Varying a nanobody against a Pandoraea DUF3168 protein

The target is a DUF3168 domain-containing protein from Pandoraea.

Target sequence: MIEPLITGALAGIASGRVFNATAPANAQRPYAIFQKVGGQDASSLDGLAERMNARVQFVVWANTAKEAATVMRQVMVSLCGDELKGVPVGAPVGLHEPDTDWYGERLDISFWFTP

Starting nanobody, numbered sequentially rather than by an antibody scheme: EVQLVESGGGLVQPGGSLRLSCAASGFTFKDLDHIHWVRRAPGKGEELVARIFLKYGVTYYADSVKGRFTISADISKNTAYLQMNSLRVEDTAVYYCARVAVYKDSSGNWVAEIHWGQGTLVTVSS

The predicted pose of the binder on its target:
Amino acid sequence: MIEPLITGALAGIASGRVFNATAPANAQRPYAIFQKVGGQDASSLDGLAERMNARVQFVVWANTAKEAATVMRQVMVSLCGDELKGVPVGAPVGLHEPDTDWYGERLDISFWFTP
Amino acid sequence: EVQLVESGGGLVQPGGSLRLSCAASGFTFKDLDHIHWVRRAPGKGEELVARIFLKYGVTYYADSVKGRFTISADISKNTAYLQMNSLRVEDTAVYYCARVAVYKDSSGNWVAEIHWGQGTLVTVSS
């Protein structure tokens, strides 16, 4: 289960506004959302798999593109180091929501862990 | 209510060692909890020094302390520790323990709730 590790590791980022799946309707910016979007299930009954994979999507929303990039960098520093050894899938992608004029960044990170 | 009490700070010479303790009162550590050690030096912001996820013992260390500090926890004693070896003058700071409670809320979202200790002073000087 990778979600508790991510939740705890990011607890200090964006003034604690880090949410799994959905943010509250009135969430102040910046904030981050993460959601598991792929990965391998538990190993077969034969017990041959030694590690599991989880692919987790991160989206940061902020008031400016620079702020979004800064918060996303903090996410990467926390998750891609020696502790969790997350591997970014590509580079962060810039987002802009025209209705709200919010700026964001999206990045998938792949994790390998032993169940 | 919920309290974390740090102890073990004090004055030590460069190269020395200290062991900080962080004892929980009013609650018990749970396996999904993270324990953080954070320090604040005079005139500086907060620095996350070390973190441990209790269920799997997964640890983080700041580059500035890696190889010198060791975080650990004993859930049965409701206490976390920071072993600080090879201390340097720049390690002088107030050290805070924080418990990050991680749980699912009623909507199925993972959430974190942070409880801070009061801090213990570590002074490293000749």
């Amino acid at each position: 289960m990778i979600e508790p590790l991510i939740t705890g590791a990011l607890a200090g980022i964006a003034s604690g506004r880090v949410f799994n799946a959905t943010a509250p309707a009135n969430a102040q910016r910046p904030y981050a959302i993460f959601q598991k979007v792929g990965g391998q299930d538990a190993s077969s009954l034969d017990g041959l798999a030694e590690r599991m994979n989880a692919r987790v999507q991160f989206v940061v929303w902020a008031n400016t593109a620079k702020e979004a990039a800064t918060v996303m960098r903090q996410v990467m520093v926390s998750l891609c180091g020696d502790e969790l050894k997350g591997v970014p899938v590509g580079a962060p992608v810039g987002l802009h929501e025209p209705d709200t004029d919010w700026y964001g960044e999206r990045l998938d990170i792949s994790f390998w862990f032993t169940p | 209510e919920v309290q974390l009490v740090e102890s073990g700070g004090g004055l030590v010479q460069p190269g020395g060692s200290l062991r900080l303790s962080c004892a929980a009162s009013g609650f018990t550590f749970k396996d999904l909890d993270h324990i953080h050690w954070v320090r604040r030096a005079p005139g500086k912001g907060e620095e996350l020094v070390a973190r441990i996820f209790l269920k799997y013992g997964v640890t983080y260390y700041a580059d500035s302390v890696k190889g010198r500090f060791t975080i650990s926890a004993d859930i049965s004693k409701n206490t976390a520790y920071l072993q600080m070896n090879s201390l340097r003058v720049e390690d002088t700071a107030v050290y805070y323990c924080a418990r990050v409670a991680v749980y699912k809320d009623s909507s199925g979202n993972w959430v974190a709730e942070i409880h801070w200790g009061q801090g213990t002073l570590v002074t490293v000087s000749s």

Every structure and binding outcome described here is computed, not measured.

Step 1. The binder's CDR2 takes two mutations, F to Y at position 53 and V to R at position 58. F53 rests on target L5, and V58 on target E83. The variant is predicted to bind better, and both mutations are kept. Y53 touches target L5 and E83, while R58 lies against E83 and hydrogen-bonds to the target's D82 backbone, despite the like charge of target K85 nearby. Binder H34, H36 and R51 gain hydrogen bonds to target E83, the G8 backbone and S78, respectively. These may outweigh the loss of binder Y60's contact with E83 and binder K66's salt bridge with D82.

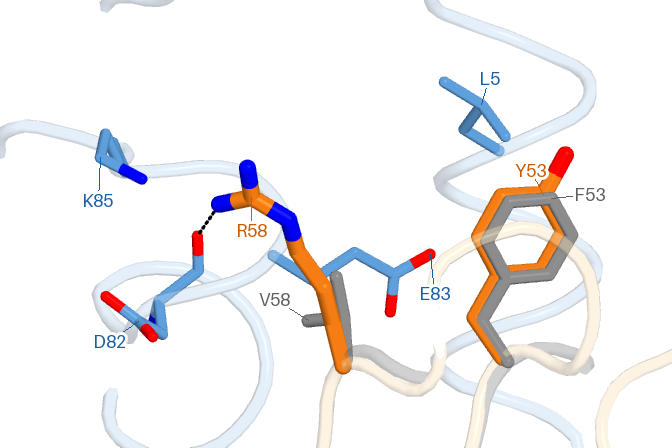
V to R at position 58 and F to Y at position 53, old side chains gray and new ones orange, with target L5, D82, E83 and K85 in blue. Throughout, dashed lines are the polar contacts of just the one model drawn; the text counts only contacts that most of the models share.

Step 2. Next come R to K at position 58 and I to M at position 114. R58 contacts target D82 and E83, and I114, in CDR3, sits against target A11. This pair is predicted to bind far more weakly than the best design so far and is dropped. No reliable placement on the target emerges, so there are no contacts to explain why such mild substitutions cost so much.

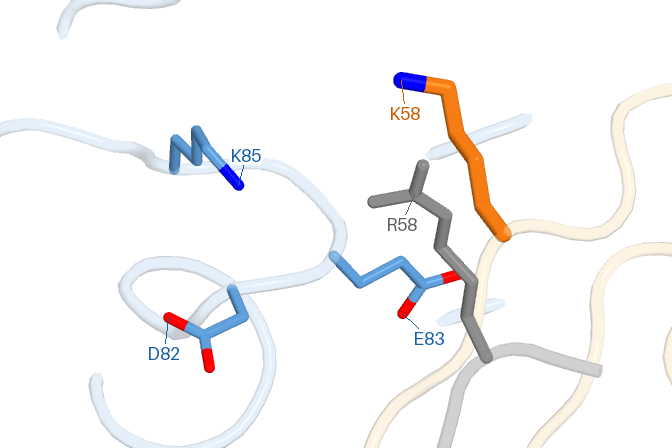
R to K at position 58, near target D82, E83 and K85.

Step 3. The mutations are R to L at position 51, in CDR2, and G to Q at position 108, in CDR3. R51 hydrogen-bonds to target A9 and S78 and forms a salt bridge with E83, whereas G108 only grazes target N20. Together they are expected to hurt badly, and neither is kept. The model cannot settle on a complex. Leucine can make none of arginine's polar side-chain contacts, a plausible cause, though losing a flexible glycine may also matter.

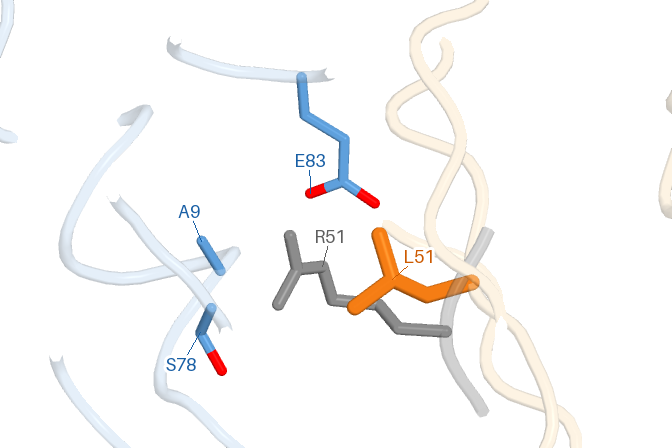
R to L at position 51, with target A9, S78 and E83.

Step 4. Y to W at position 53 is paired with G to K at position 108. Y53 lies against target L5 and E83, and G108 is at the edge of target N20. By the model, the variant is much less likely to bind, so it is set aside. Its position on the target is uncertain. Tryptophan may be too bulky here, or CDR3 may need its glycine.

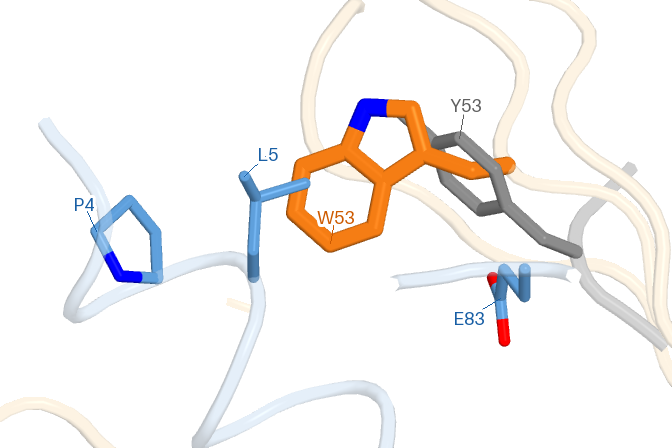
Y to W at position 53, beside target P4, L5 and E83.

Step 5. This step makes H to Q at position 34, in CDR1, and W to L at position 110, in CDR3. H34 touches target G8 and A9 and hydrogen-bonds to E83. W110 covers target E3, P4 and T7, and its backbone bonds to N20. Predicted binding is far worse, and the step 1 design stays. No dependable complex results, perhaps because both rings supply packing that the replacements cannot match.

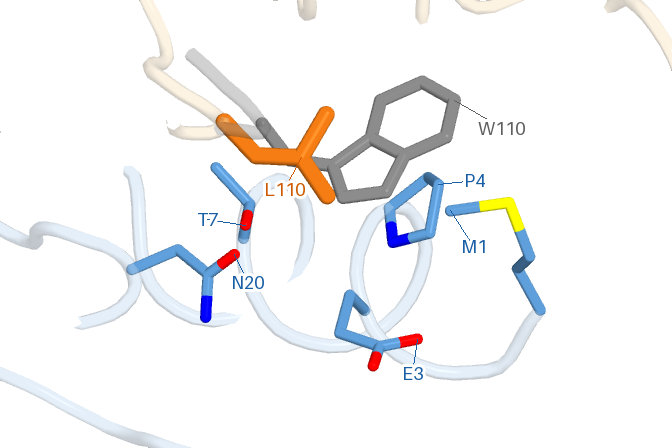
W to L at position 110, with target M1, E3, P4, T7 and N20.

Step 6. Y to R at position 53 comes with V to Y at position 102. Y53 contacts target L5 and E83, while V102, in CDR3, nestles against target P4 and T7. The model expects the pair to hurt greatly, and it is discarded. With no trustworthy structure, one can only infer that tyrosine crowds the target helix or that arginine suits L5 poorly.

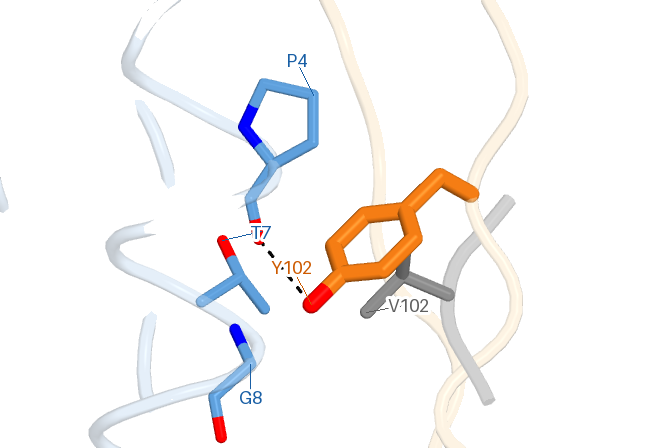
V to Y at position 102, near target P4, T7 and G8.

Step 7. The binder receives H to W at position 34 and R to K at position 51. Both old residues touch target A9 and make polar contacts with E83, and R51 also bonds to target S78. The variant is predicted to bind worse and is not retained. The binder shifts, with W34 and K51 both against E83 and K51 keeping the salt bridge. The hydrogen bonds of the old residues vanish, as does binder H36's bond to target G8. New packing by binder Y60 on target D82 and binder A112 on target T7 apparently does not compensate.

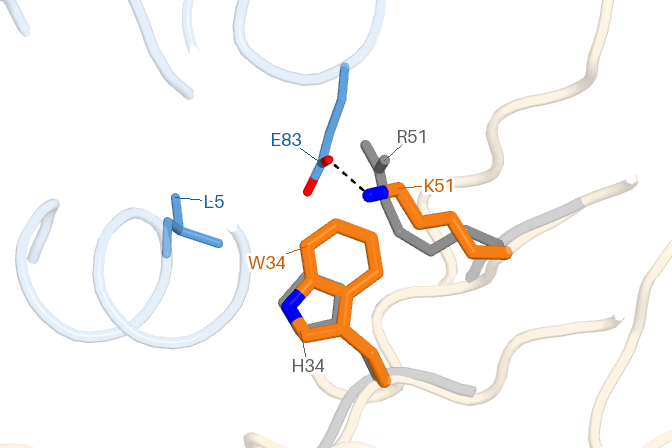
H to W at position 34 and R to K at position 51, with target L5 and E83.

Step 8. Here the mutations are Y to F at position 53, which faces target L5 and E83, and V to I at position 102, which faces target P4 and T7. Much weaker binding is predicted, and the pair is dropped. The model finds no convincing arrangement. Since the starting design docks with F53, suspicion leans toward isoleucine's extra carbon, though this step does not isolate it.

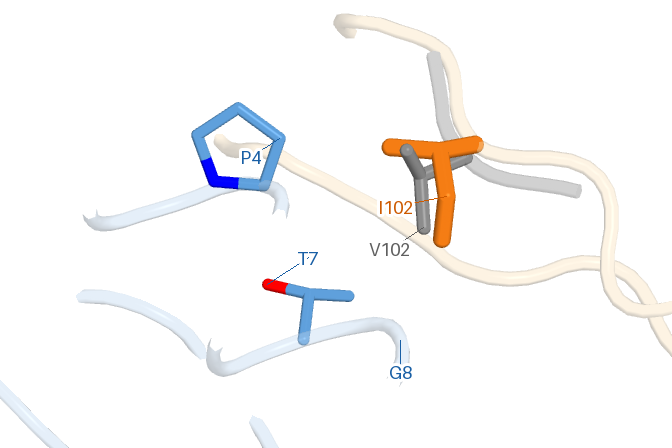
V to I at position 102, beside target P4, T7 and G8.

Step 9. Y to R at position 53 is now combined with I to V at position 114. Y53 leans on target L5 and E83, and I114 on target A11. These mutations are expected to hurt, leaving the best design so far unchanged. R53 forms a salt bridge with E83 but leaves L5, V114 scarcely reaches A11, and binder N109 and W110 lose contacts with target N20. The added charge pair seems not to repay the lost packing.

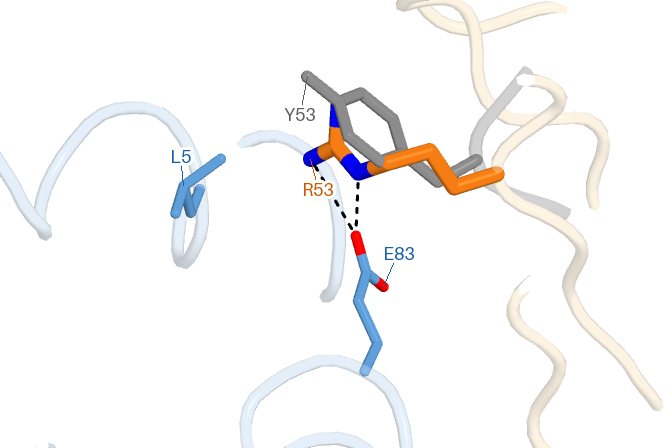
Y to R at position 53, with target L5 and E83.

Step 10. Two CDR3 neighbours change, N to Q at position 109 and W to N at position 110. Both old residues contact target N20, and W110 also spans target E3, P4 and T7. The model rates this variant far less likely to bind, and it goes no further. No clear binding mode appears. A small, polar asparagine probably cannot replace tryptophan's broad surface, although the longer side chain at 109 may contribute.

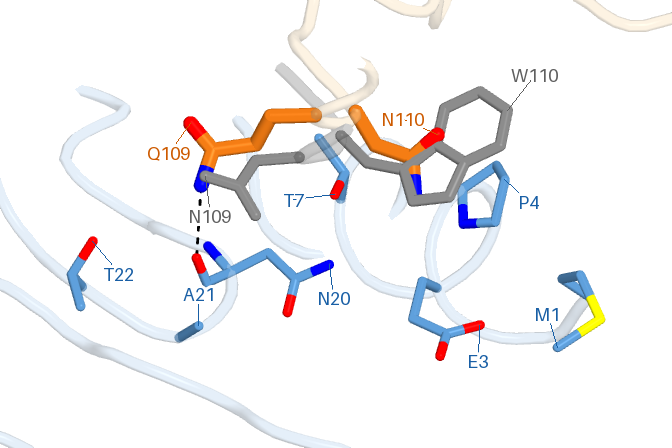
W to N at position 110 and N to Q at position 109, with target M1, E3, P4, T7 and N20 to T22.

Step 11. Three rings are exchanged: H to F at position 34, Y to F at position 53 and W to Y at position 110. On the target, H34 meets G8, A9 and E83, Y53 meets L5 and E83, and W110 meets E3, P4, T7 and N20. The trio is predicted to bind far worse and is rejected. The complex is too uncertain to read, but aromatic character alone seems insufficient. Phenylalanine, for example, cannot form histidine's hydrogen bond.

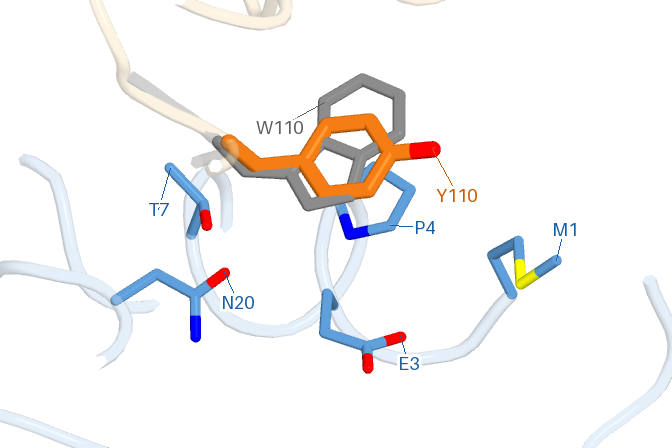
W to Y at position 110, near target M1, E3, P4, T7 and N20.

Step 12. V to I at position 102 is joined by N to Y at position 109. V102 touches target P4 and T7, and N109 rests on target N20. The combination is expected to hurt severely, so the step 1 design remains. Again the binder has no reliable placement. Both variants with I102 fare this way, which suggests a tight space against the helix, but each carries a second mutation.

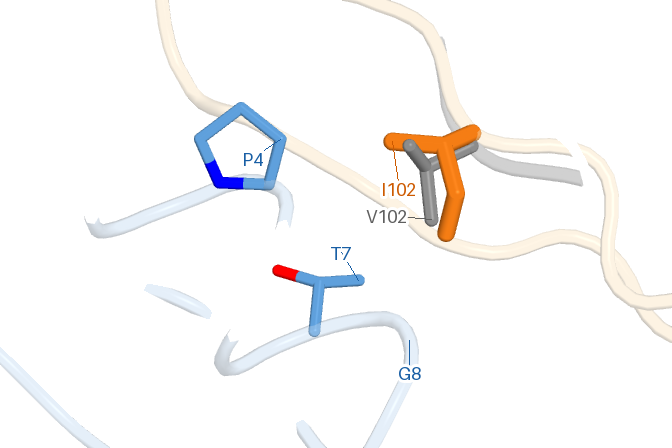
V to I at position 102, with target P4, T7 and G8.

Step 13. The mutations are Y to F at position 53 and, in CDR3, V to T at position 111 and A to P at position 112. Y53 contacts target L5 and E83, V111 brushes target T7, and A112 brushes target T7 and A11. This variant is predicted to bind more tightly and becomes the best design so far. F53 keeps both contacts, suggesting that the hydroxyl is dispensable. T111 stays peripheral, while P112 settles against T7. New hydrogen bonds join binder N109 to the target's N20 backbone and the binder's W110 backbone to T7. Proline may steady the loop in a useful shape, although the three mutations share the credit.

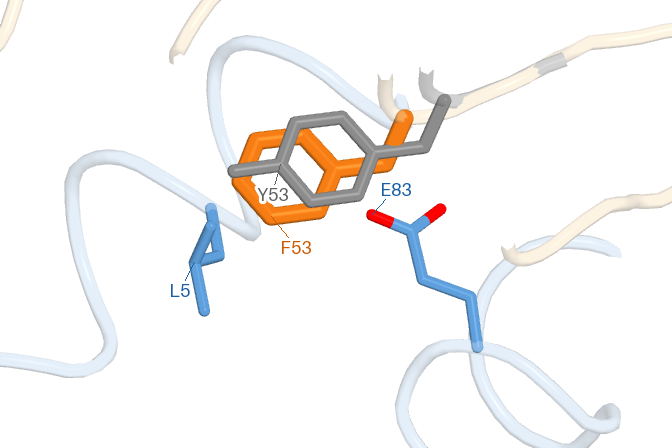
Y to F at position 53, beside target L5 and E83.

Step 14. This step makes R to F at position 58, W to Y at position 110 and P to S at position 112. R58 now simply lies against target E83, W110 covers target M1, E3 and P4, and P112 presses on target T7. Binding is predicted to be much weaker, and none of the three is kept. F58 touches target L5 and E83, Y110 packs against E3, P4 and T7 but misses M1, and S112 hardly meets the target. Binder H34 also loses its hold on target A9 and E83. These losses probably outweigh new contacts by binder L32 and Y60.

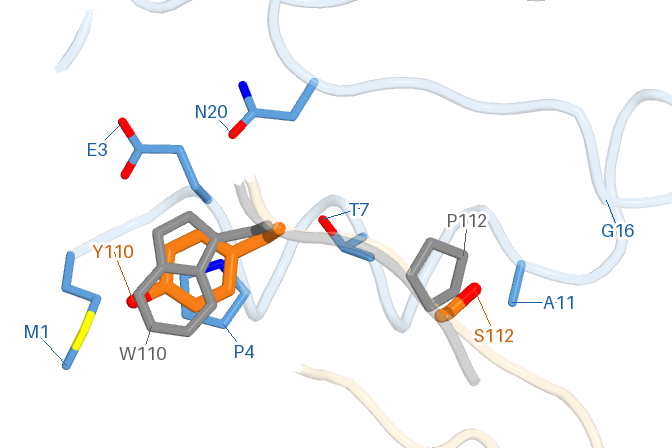
W to Y at position 110 and P to S at position 112, with target M1, E3, P4, T7, A11 and N20.

Step 15. H to N at position 34 accompanies N to I at position 109. H34 touches target L5, G8 and A9 and hydrogen-bonds to E83, while N109 bonds to the target's N20 backbone. By the model, binding becomes far less likely, and the step 13 design stays. There is no dependable structure to inspect. Asparagine may be too short to stand in for histidine, and isoleucine's side chain cannot hydrogen-bond.

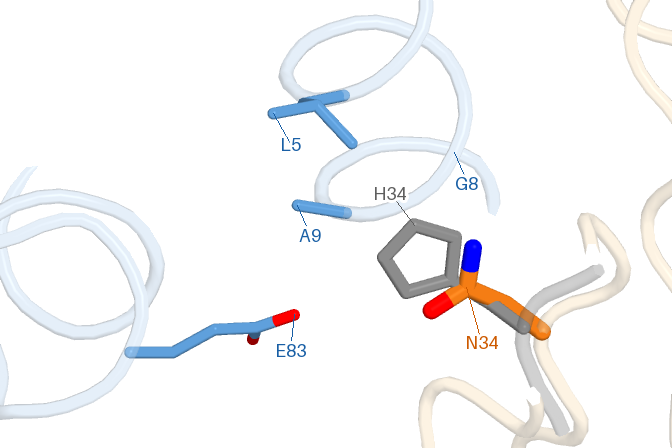
H to N at position 34, near target L5, G8, A9 and E83.

Step 16. The binder takes H to W at position 34, R to L at position 58 and T to V at position 111. H34 links the target's first helix with E83, R58 also touches E83, and T111 skims target T7. The set is predicted to bind worse and is dropped. W34 preserves histidine's packing without its hydrogen bond, and L58 and V111 touch what their predecessors do. Binder F53 loses E83, and the CDR3 hydrogen bonds gained in step 13 disappear. The missing polar contacts are a likely cause.

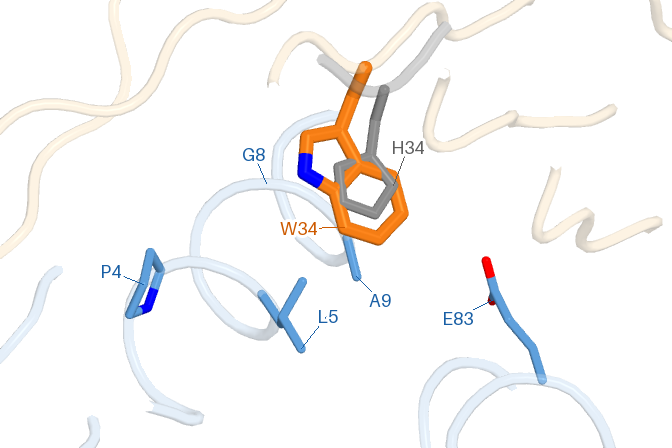
H to W at position 34, with target P4, L5, G8, A9 and E83.

Step 17. H to L at position 34 is tried with N to S at position 109. H34 sits among target L5, G8, A9 and E83, and N109 both packs against and bonds to target N20. The pair is expected to hurt a great deal and is not carried forward. L34 reaches only G8, while S109 keeps the hydrogen bond but not the packing. Binder H36 loses contacts with target G8, A9 and A11. The grip on this helix appears to loosen, despite added packing by binder W110 and P112.

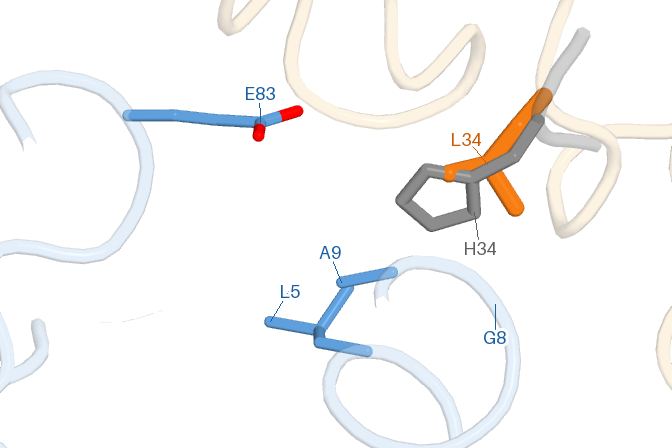
H to L at position 34, beside target L5, G8, A9 and E83.

Step 18. Adjacent CDR2 residues change, R to D at position 58 and T to L at position 59. R58 rests on target E83, and T59 lightly touches target D82 and E83. The variant is predicted to bind better, and both mutations are kept. D58 still lies against E83, and L59 makes no consistent target contact, so the contacts do not explain the gain. Removing a positive charge near target K85 might help, but aspartate also brings a negative charge beside E83.

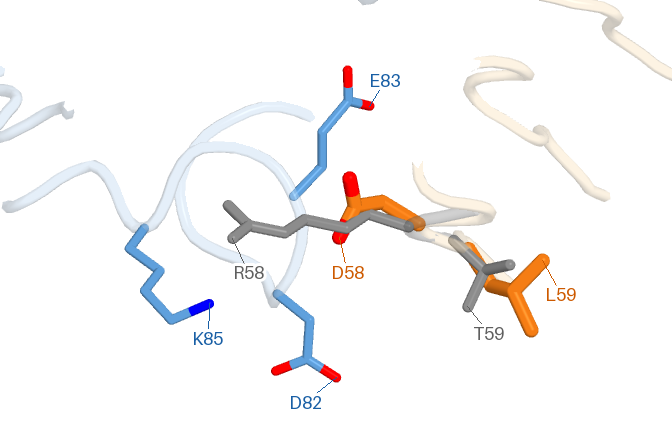
R to D at position 58 and T to L at position 59, with target D82, E83 and K85.

The step 18 design is the best overall. It differs from the start by V to D at position 58, T to L at position 59, V to T at position 111 and A to P at position 112. It is predicted to bind far better than the start, with moderate confidence in the modelled interface.

Final sequence: EVQLVESGGGLVQPGGSLRLSCAASGFTFKDLDHIHWVRRAPGKGEELVARIFLKYGDLYYADSVKGRFTISADISKNTAYLQMNSLRVEDTAVYYCARVAVYKDSSGNWTPEIHWGQGTLVTVSS

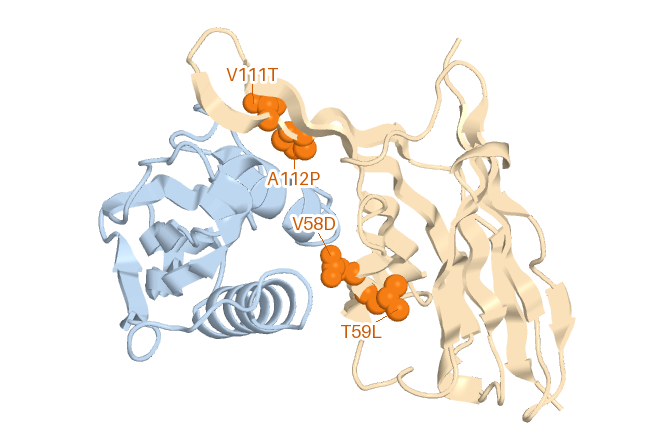
The whole final complex, target pale blue and binder pale orange, with side chains that differ from the start as orange spheres.

The predictions favor a binder that grips the target's first helix and makes polar contacts with E83 and N20. Around target E83, they favor histidine at binder position 34, which combines packing with a hydrogen bond, and arginine at 51, which adds bonds to target A9 and S78 to its salt bridge. Phenylalanine or tyrosine at 53 covers target L5, while position 58 accommodates either charge. Binder H36 bonds to the backbone of target G8 and G12, and framework E46 to target S15, though neither is varied here.

In the binder's CDR3, the predictions favor compact valine at 102 against target P4 and T7, asparagine at 109 for target N20, broad tryptophan at 110 over target M1, E3 and P4, proline at 112 against target T7, and isoleucine at 114 on target A11. They argue against replacing binder H34, R51 or G108, shrinking W110, enlarging V102, or putting arginine or tryptophan at 53, even when the swap looks conservative. Because every step changes several residues at once, each of these single-position preferences remains an inference.